Scientist: A histidine sits on the strands of this target, the RRM domain of rat RNA-binding protein 44, with tyrosines close by. An 89-residue minibinder is set against that face.

The target sequence is: FLIHVGGLCPSVSEADLRSHFQKYQVSEISIYDSNTNYRYASLACAKNSNAKMAVKEMNGVEINGKSVNVRLVKI

The starting binder is: MRAIKRLLKKILKELAKNKPKKTLRLAKKLVKLGKKEGLSKQEISRHKEFVKLVKKYRKGGKFSKKQIRKLRMMAQHLLIVVEDMINMQ

This is the structural model for those sequences.
Amino acid sequence: FLIHVGGLCPSVSEADLRSHFQKYQVSEISIYDSNTNYRYASLACAKNSNAKMAVKEMNGVEINGKSVNVRLVKI
Amino acid sequence: MRAIKRLLKKILKELAKNKPKKTLRLAKKLVKLGKKEGLSKQEISRHKEFVKLVKKYRKGGKFSKKQIRKLRMMAQHLLIVVEDMINMQ
Repeated sequence: FLIHVGGLCPSVSEADLRSHFQKYQVSEISIYDSNTNYRYASLACAKNSNAKMAVKEMNGVEINGKSVNVRLVKI
Repeated sequence: MRAIKRLLKKILKELAKNKPKKTLRLAKKLVKLGKKEGLSKQEISRHKEFVKLVKKYRKGGKFSKKQIRKLRMMAQHLLIVVEDMINMQ
């Protein structure tokens, strides 16, 4: 299962994301800049229940002062 | 960005129909359009990874169900990124 975390402040590191999302047992974290103004990450999660909980609990939460958009990538 | 969104939706439709030749043709257009729209090298690389995988899976003829799941996951995530960029205007 793949979790999308969008709207990241440029100061957000992989360590920041791992700290905030560790409760959901995320594994692989990848950060991307799709252009100069948009940073996002993809977080791998083995359990669907954890991924759904991450979306429910973390969507709209502020990380480094900026609200993130958390979505589940559905198959 | 809306043109990229439209193309990704069309790719997902052709995946659902299991149309490998058309999917590949559209995927190549996605790379061109991403460059035209000013996406980063990182994001263009993700478009190119999608093309590579479509080429690889097409060699076996029709896509298997497992291959369609993988391709849909990649295309859905690319679509989410474009939707976020549109909504941040």

Colleague: Every structure and binding effect here is computed, not measured. The binder's helix 4 lies across the target's His4, Tyr38 and Tyr40, while helix 3 and the loop before it meet the stretch from Tyr32 to Ser34. Each variant is compared with the parent, the best design so far.

Scientist: Take the binder swaps R69N, E83F and M85P. Arg69 rests on the target's Ile75, Glu83 pairs with its Arg71, and Met85 lies against Ser34, Asn35 and Tyr38. What would you anticipate?

Colleague: A steep decline in predicted binding, with no reliable placement on the target. Proline probably disrupts helix 4, and phenylalanine cannot form a salt bridge, but the effects can't be separated.

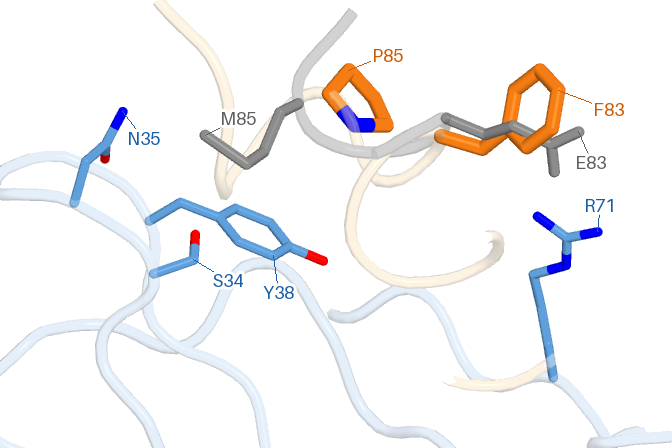
M85P and E83F near the target's Ser34, Asn35, Tyr38 and Arg71, with old side chains gray, new ones orange and target residues blue. Only one of the repeated predictions is pictured each time, with dashes for its possible hydrogen bonds; the discussion ignores those that don't recur across predictions.

Scientist: Ile80 sits against the target's His4, Arg71 and Val73, and Asp84 hydrogen-bonds to His4, Tyr38 and Asn69. Is the effect of I80K with D84Q positive, negative or null?

Colleague: Strongly negative in the prediction, and the binding mode becomes uncertain. Adding a positive charge and removing a negative one near Arg71 may be the trouble.

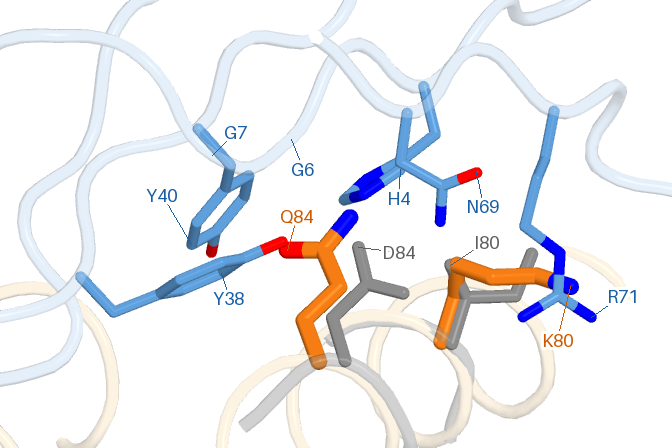
D84Q and I80K near the target's His4, Tyr38, Asn69 and Arg71.

Scientist: Arg46 lies on the target's Tyr32 and Tyr40, hydrogen-bonding to the latter. After R46H and M85L, which replaces the methionine by Ser34, Asn35 and Tyr38, is binding more or less avid?

Colleague: Less avid, the prediction suggests. His46 keeps the hydrogen bond and the Tyr32 contact, but Tyr40 loses its packing with binder positions 43, 46 and 77. Leu85 misses Asn35, though Met88 picks up Asn37. Thinner coverage may explain the drop.

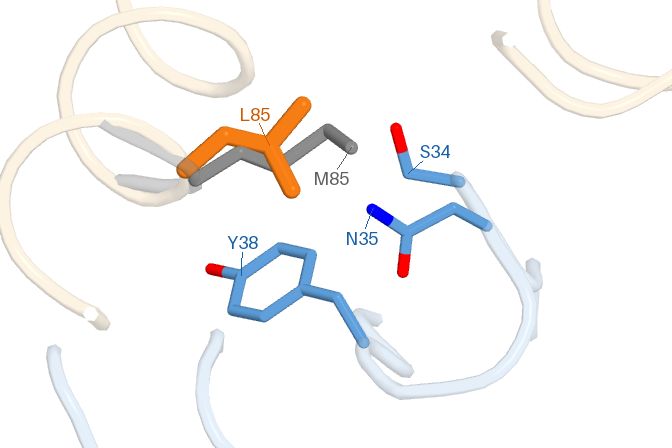
M85L beside the target's Ser34, Asn35 and Tyr38.

Scientist: Leu39 only grazes the target's Ser34, while Glu43 touches Ser34 and Tyr40 and hydrogen-bonds to that tyrosine. Would L39M with E43Y leave binding unaffected?

Colleague: No, it is expected to drop. Met39 remains peripheral, and Tyr43 keeps Ser34 but loses Tyr40 altogether. The ring probably cannot put an acceptor where glutamate does.

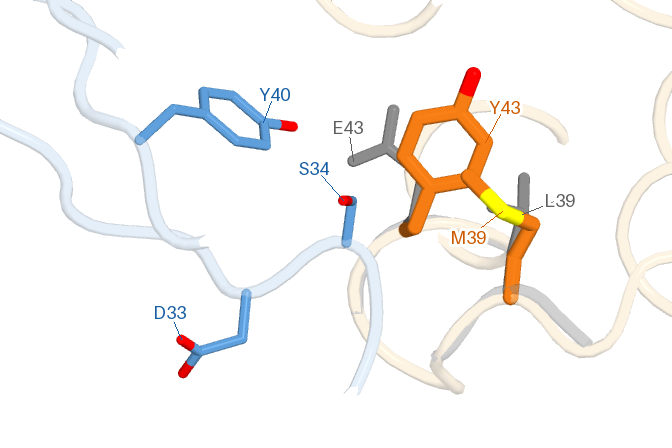
E43Y and L39M near the target's Asp33, Ser34 and Tyr40.

Scientist: K19R changes a loop residue with no lasting target contact, and E43Q changes that same partner of Ser34 and Tyr40. Does this variant bind more tightly than the parent?

Colleague: Yes, it is predicted to, and it becomes the parent. Arg19 stays off the interface, and Gln43 keeps glutamate's contacts, so contacts don't explain the gain. Shedding a negative charge near the target's Asp33 might help.

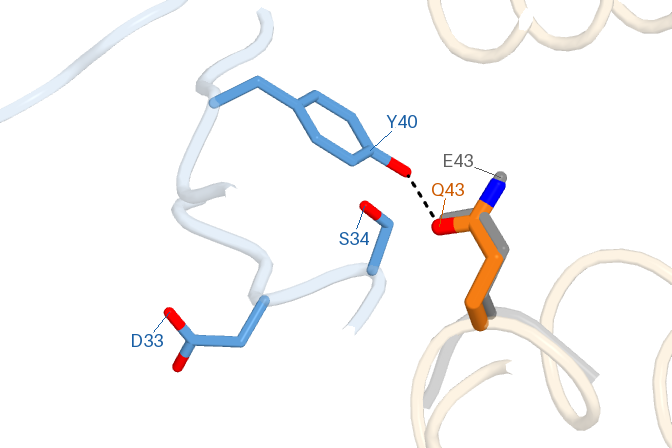
E43Q beside the target's Asp33, Ser34 and Tyr40.

Scientist: What do you expect from T23S and H47Y, in helices 2 and 3? Neither old residue consistently touches the target.

Colleague: Essentially no change in computed binding, so the parent stays. The replacements make no stable contact either, which probably explains the tolerance.

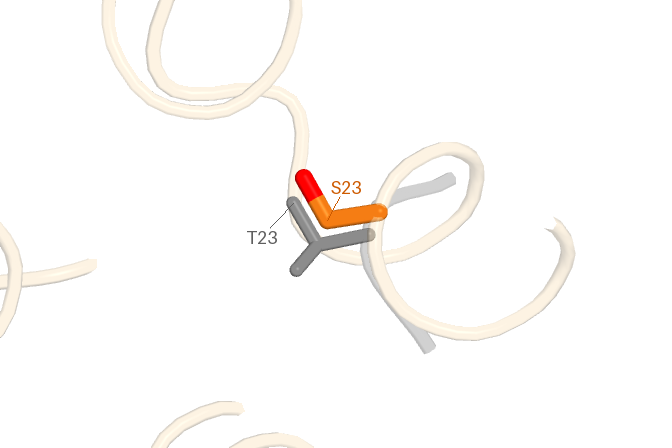
T23S, with no target residue close enough to draw.

Scientist: His77 hydrogen-bonds to the target's His4 and nestles among Leu2, Tyr40, Ser42 and Val73. Ile80 covers His4, Arg71 and Val73. Which way do H77F and I80Q move affinity?

Colleague: Sharply down in the prediction, with no convincing complex. Phenylalanine lacks histidine's hydrogen-bonding nitrogens, and glutamine makes a greasy contact polar. Either could unsettle the fit around His4.

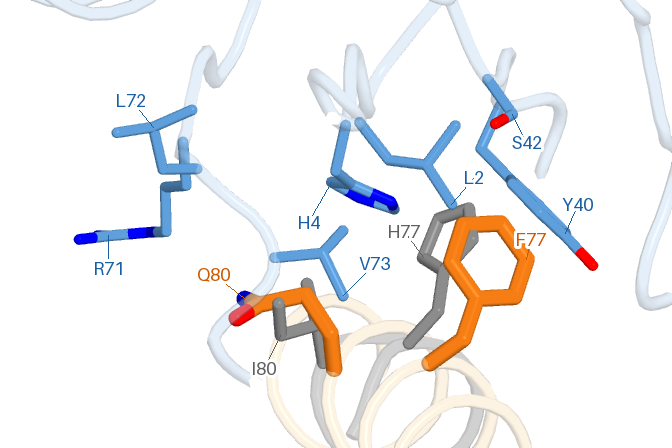
H77F and I80Q near the target's Leu2, His4, Tyr40, Arg71 and Val73.

Scientist: Now E49Q, R72M and D84E. Glu49 has no regular target partner, and Arg72 brushes Ile75. Asp84 bonds to His4, Tyr38 and Asn69, and in this parent pairs with Arg71. More avid or less?

Colleague: More avid, as modelled, and all three carry forward. Glu84 keeps the hydrogen bonds and adds packing on His4 and Asn69. Met72 settles on Ile75, the binder's Met73 and Gln76 gain the target's Val73, and Gln49 stays clear. Closer packing seems to outweigh the losses: the Arg71 salt bridges from positions 83 and 84, and Gln42's contacts with Ile31 and Tyr32.

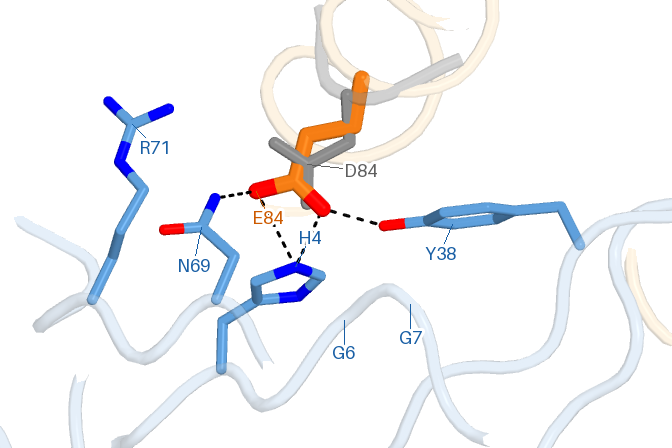
D84E among the target's His4, Tyr38, Asn69 and Arg71.

Scientist: Is binding indifferent to R46L with Q76M? Arg46 still touches the target's Tyr32 and bonds to Tyr40, and Gln76 leans on its Val73.

Colleague: No, predicted binding rises, making this the parent. Leu46 keeps only Tyr32, and Met76 stays on Val73. The binder's Gln42 regains Ile31 and Tyr32, and Met73 reaches Lys74, though Ser40 packs less on Ser34. Nonpolar side chains plausibly suit a tyrosine ring and a valine, but neither swap is isolated.

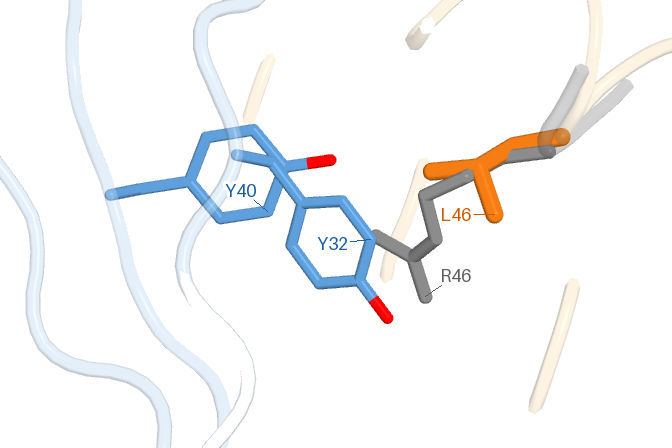
R46L near the target's Tyr32 and Tyr40.

Scientist: L46R restores arginine where leucine touches Tyr32, and M73E replaces a methionine spanning the target's Val73, Lys74 and Ile75. Is that tighter than the parent?

Colleague: No, it is computed to be looser. Arg46 recovers its hydrogen bond to Tyr40, but Glu73 leaves that stretch and touches Leu2 instead. Uncovering the nonpolar patch is a likely cost, and the reversal may contribute too.

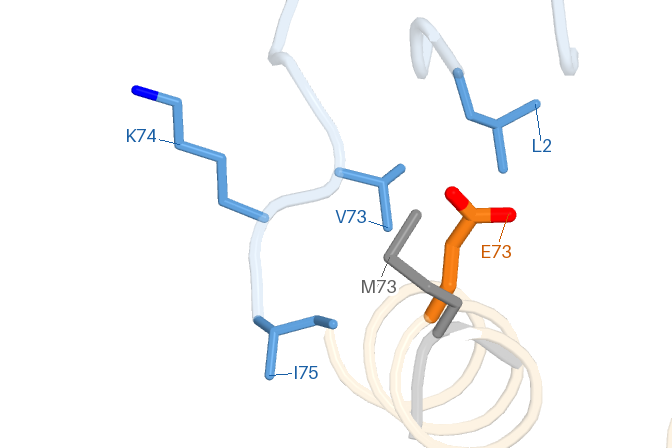
M73E near the target's Leu2, Val73, Lys74 and Ile75.

Scientist: Met76 rests on the target's Val73, and Glu84 bonds to His4, Tyr38 and Asn69. What should M76D with E84I do?

Colleague: Predicted binding falls a long way, with no trustworthy pose. The chemistry looks mismatched at both places: a charge faces valine, and a hydrocarbon faces hydrogen-bonding groups.

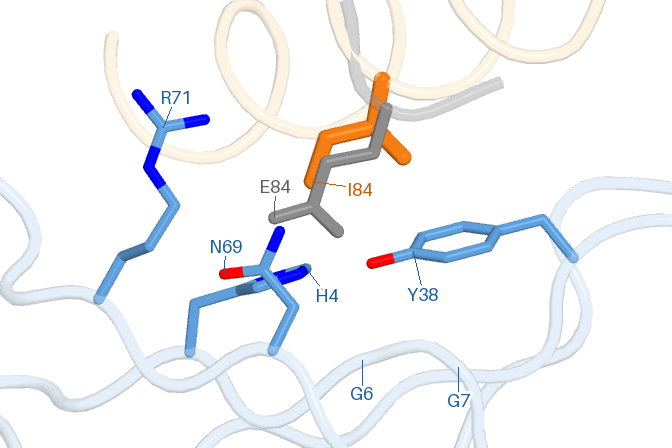
E84I near the target's His4, Tyr38, Asn69 and Arg71.

Scientist: The binder's Ser40 hydrogen-bonds to the backbone of the target's Asp33 and Ser34, and Met88 touches Tyr38. Are S40H and M88Y a plus, a minus or neither?

Colleague: A minus for predicted affinity. Tyr88 keeps Tyr38 and adds a bond to Lys66. His40 lies along Asp33 to Asn35, but only its backbone bond to Ser34 survives. Gln42 loses Ile31 and Tyr32, and Met73 loses Lys74. Serine's small hydroxyl may secure this edge better than a ring does.

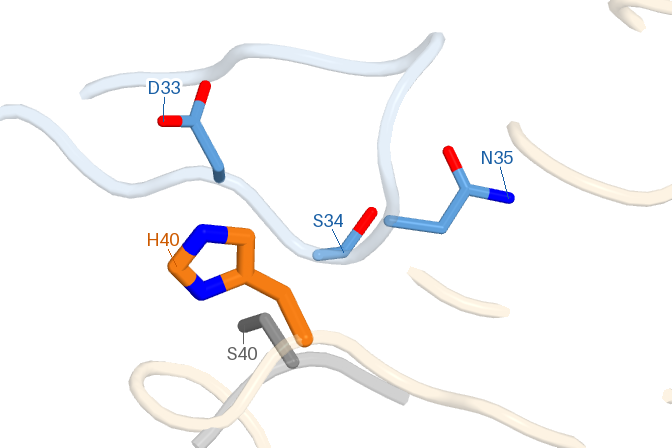
S40H beside the target's Asp33, Ser34 and Asn35.

Scientist: Consider Q43E, V81F and E84Y. Gln43 meets the target's Ser34 and Tyr40, Val81 sits against Tyr38 and Tyr40, and Glu84 holds His4, Tyr38 and Asn69. Does the grip strengthen or weaken?

Colleague: It is predicted to weaken greatly, leaving the placement unresolved. The starting design accommodates Glu43, so I suspect the large rings crowd the target's tyrosines.

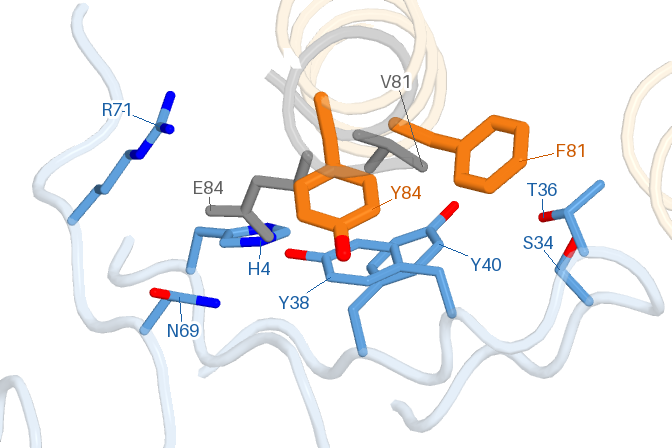
E84Y and V81F near the target's His4, Tyr38, Tyr40 and Asn69.

Scientist: The binder's Gln42 bonds to the backbone of Ile31 and Asp33 and touches Tyr32. Ile80 and Glu84 flank the target's His4. Would Q42M, I80D and E84T leave binding as it is?

Colleague: No, computed binding drops heavily and the binder repositions. Asp80 bonds to His4 and Asn69 and pairs with Arg71, Thr84 touches only Tyr38, and Met42 moves to Asn35. The new acid seems to take over Glu84's polar partners without making up for the lost fit.

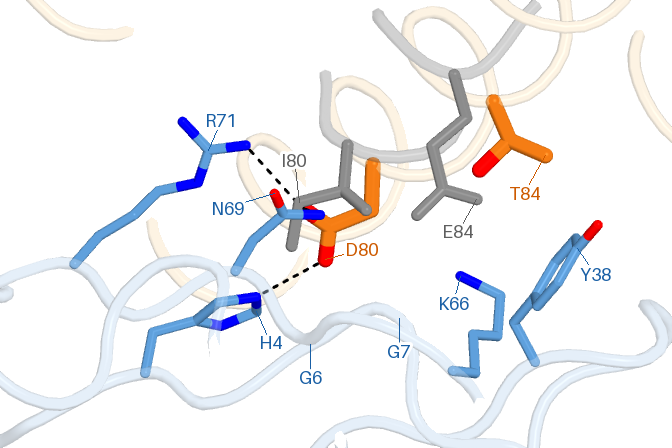
I80D and E84T near the target's His4, Tyr38, Asn69 and Arg71.

Scientist: Does I80Q with M85A bind more tightly than the parent? Ile80 covers the target's His4, Arg71 and Val73, and Met85 covers Ser34, Asn35 and Tyr38.

Colleague: No, far less tightly by prediction, and in a different pose. Gln80 touches Gly6 and Asn69 and bonds to Gly7's backbone, while Ala85 makes no lasting contact. Losing both nonpolar anchors probably lets helix 4 slide.

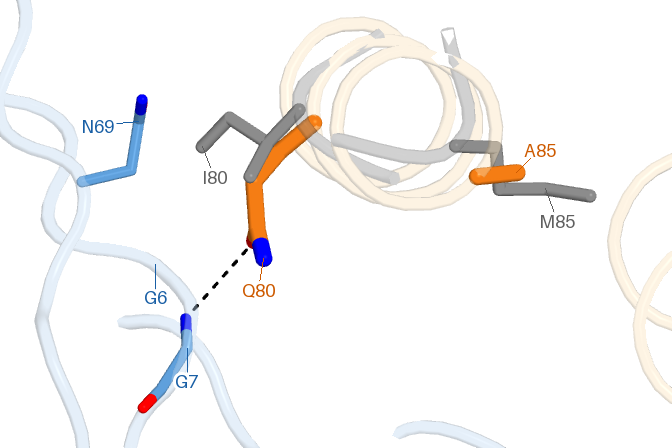
I80Q and M85A, with the target's Gly6, Gly7 and Asn69.

Scientist: And what would you anticipate from L46W with E84K? Leu46 lies on the target's Tyr32, and Glu84 bonds to His4, Tyr38 and Asn69.

Colleague: A large predicted decline, without a dependable pose. Lysine cannot accept hydrogen bonds as a carboxylate does, and it brings positive charge near Arg71. Tryptophan's bulk may add to the problem.

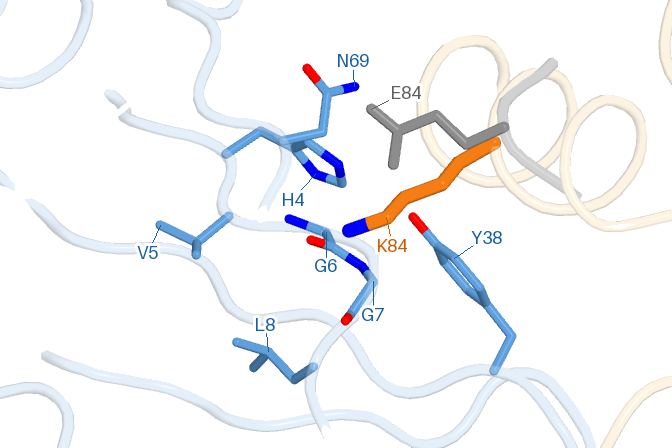
E84K near the target's His4, Tyr38 and Asn69.

Scientist: Which design comes out best overall?

Colleague: The one carrying K19R, E43Q, R46L, E49Q, R72M, Q76M and D84E. It is predicted to bind far better than the start, with a confidently modelled interface.

Its sequence is: MRAIKRLLKKILKELAKNRPKKTLRLAKKLVKLGKKEGLSKQQISLHKQFVKLVKKYRKGGKFSKKQIRKLMMMAMHLLIVVEEMINMQ

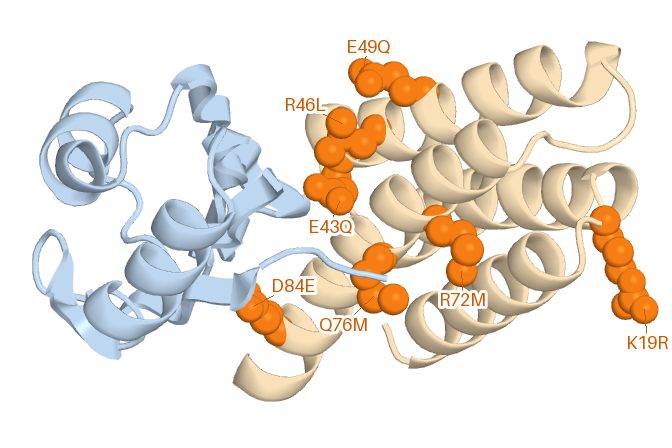
The whole final complex, with the target pale blue, the binder pale orange and side chains that differ from the start as orange spheres.

Scientist: So what does this target want from a binder?

Colleague: The predictions favor a helix 4 that meets the target's His4 with His77, nonpolar Ile80 and an acid at 84, preferably glutamate, which also bonds to Tyr38 and Asn69. They favor compact Val81 against Tyr38 and Tyr40, long Met85 by Ser34 to Tyr38, and methionines at 72, 73 and 76 over the target's Val73 to Ile75. At the other edge, they favor Ser40 and Gln42 bonding to the target's backbone, Gln43 bonding to Tyr40, and Leu46 on Tyr32.

They argue against polar or charged residues at 80, losing the acid at 84, acids at 73 or 76, proline in helix 4, and bulky rings at 40, 43 or 81. Because the swaps come in groups, each single-position preference remains an inference.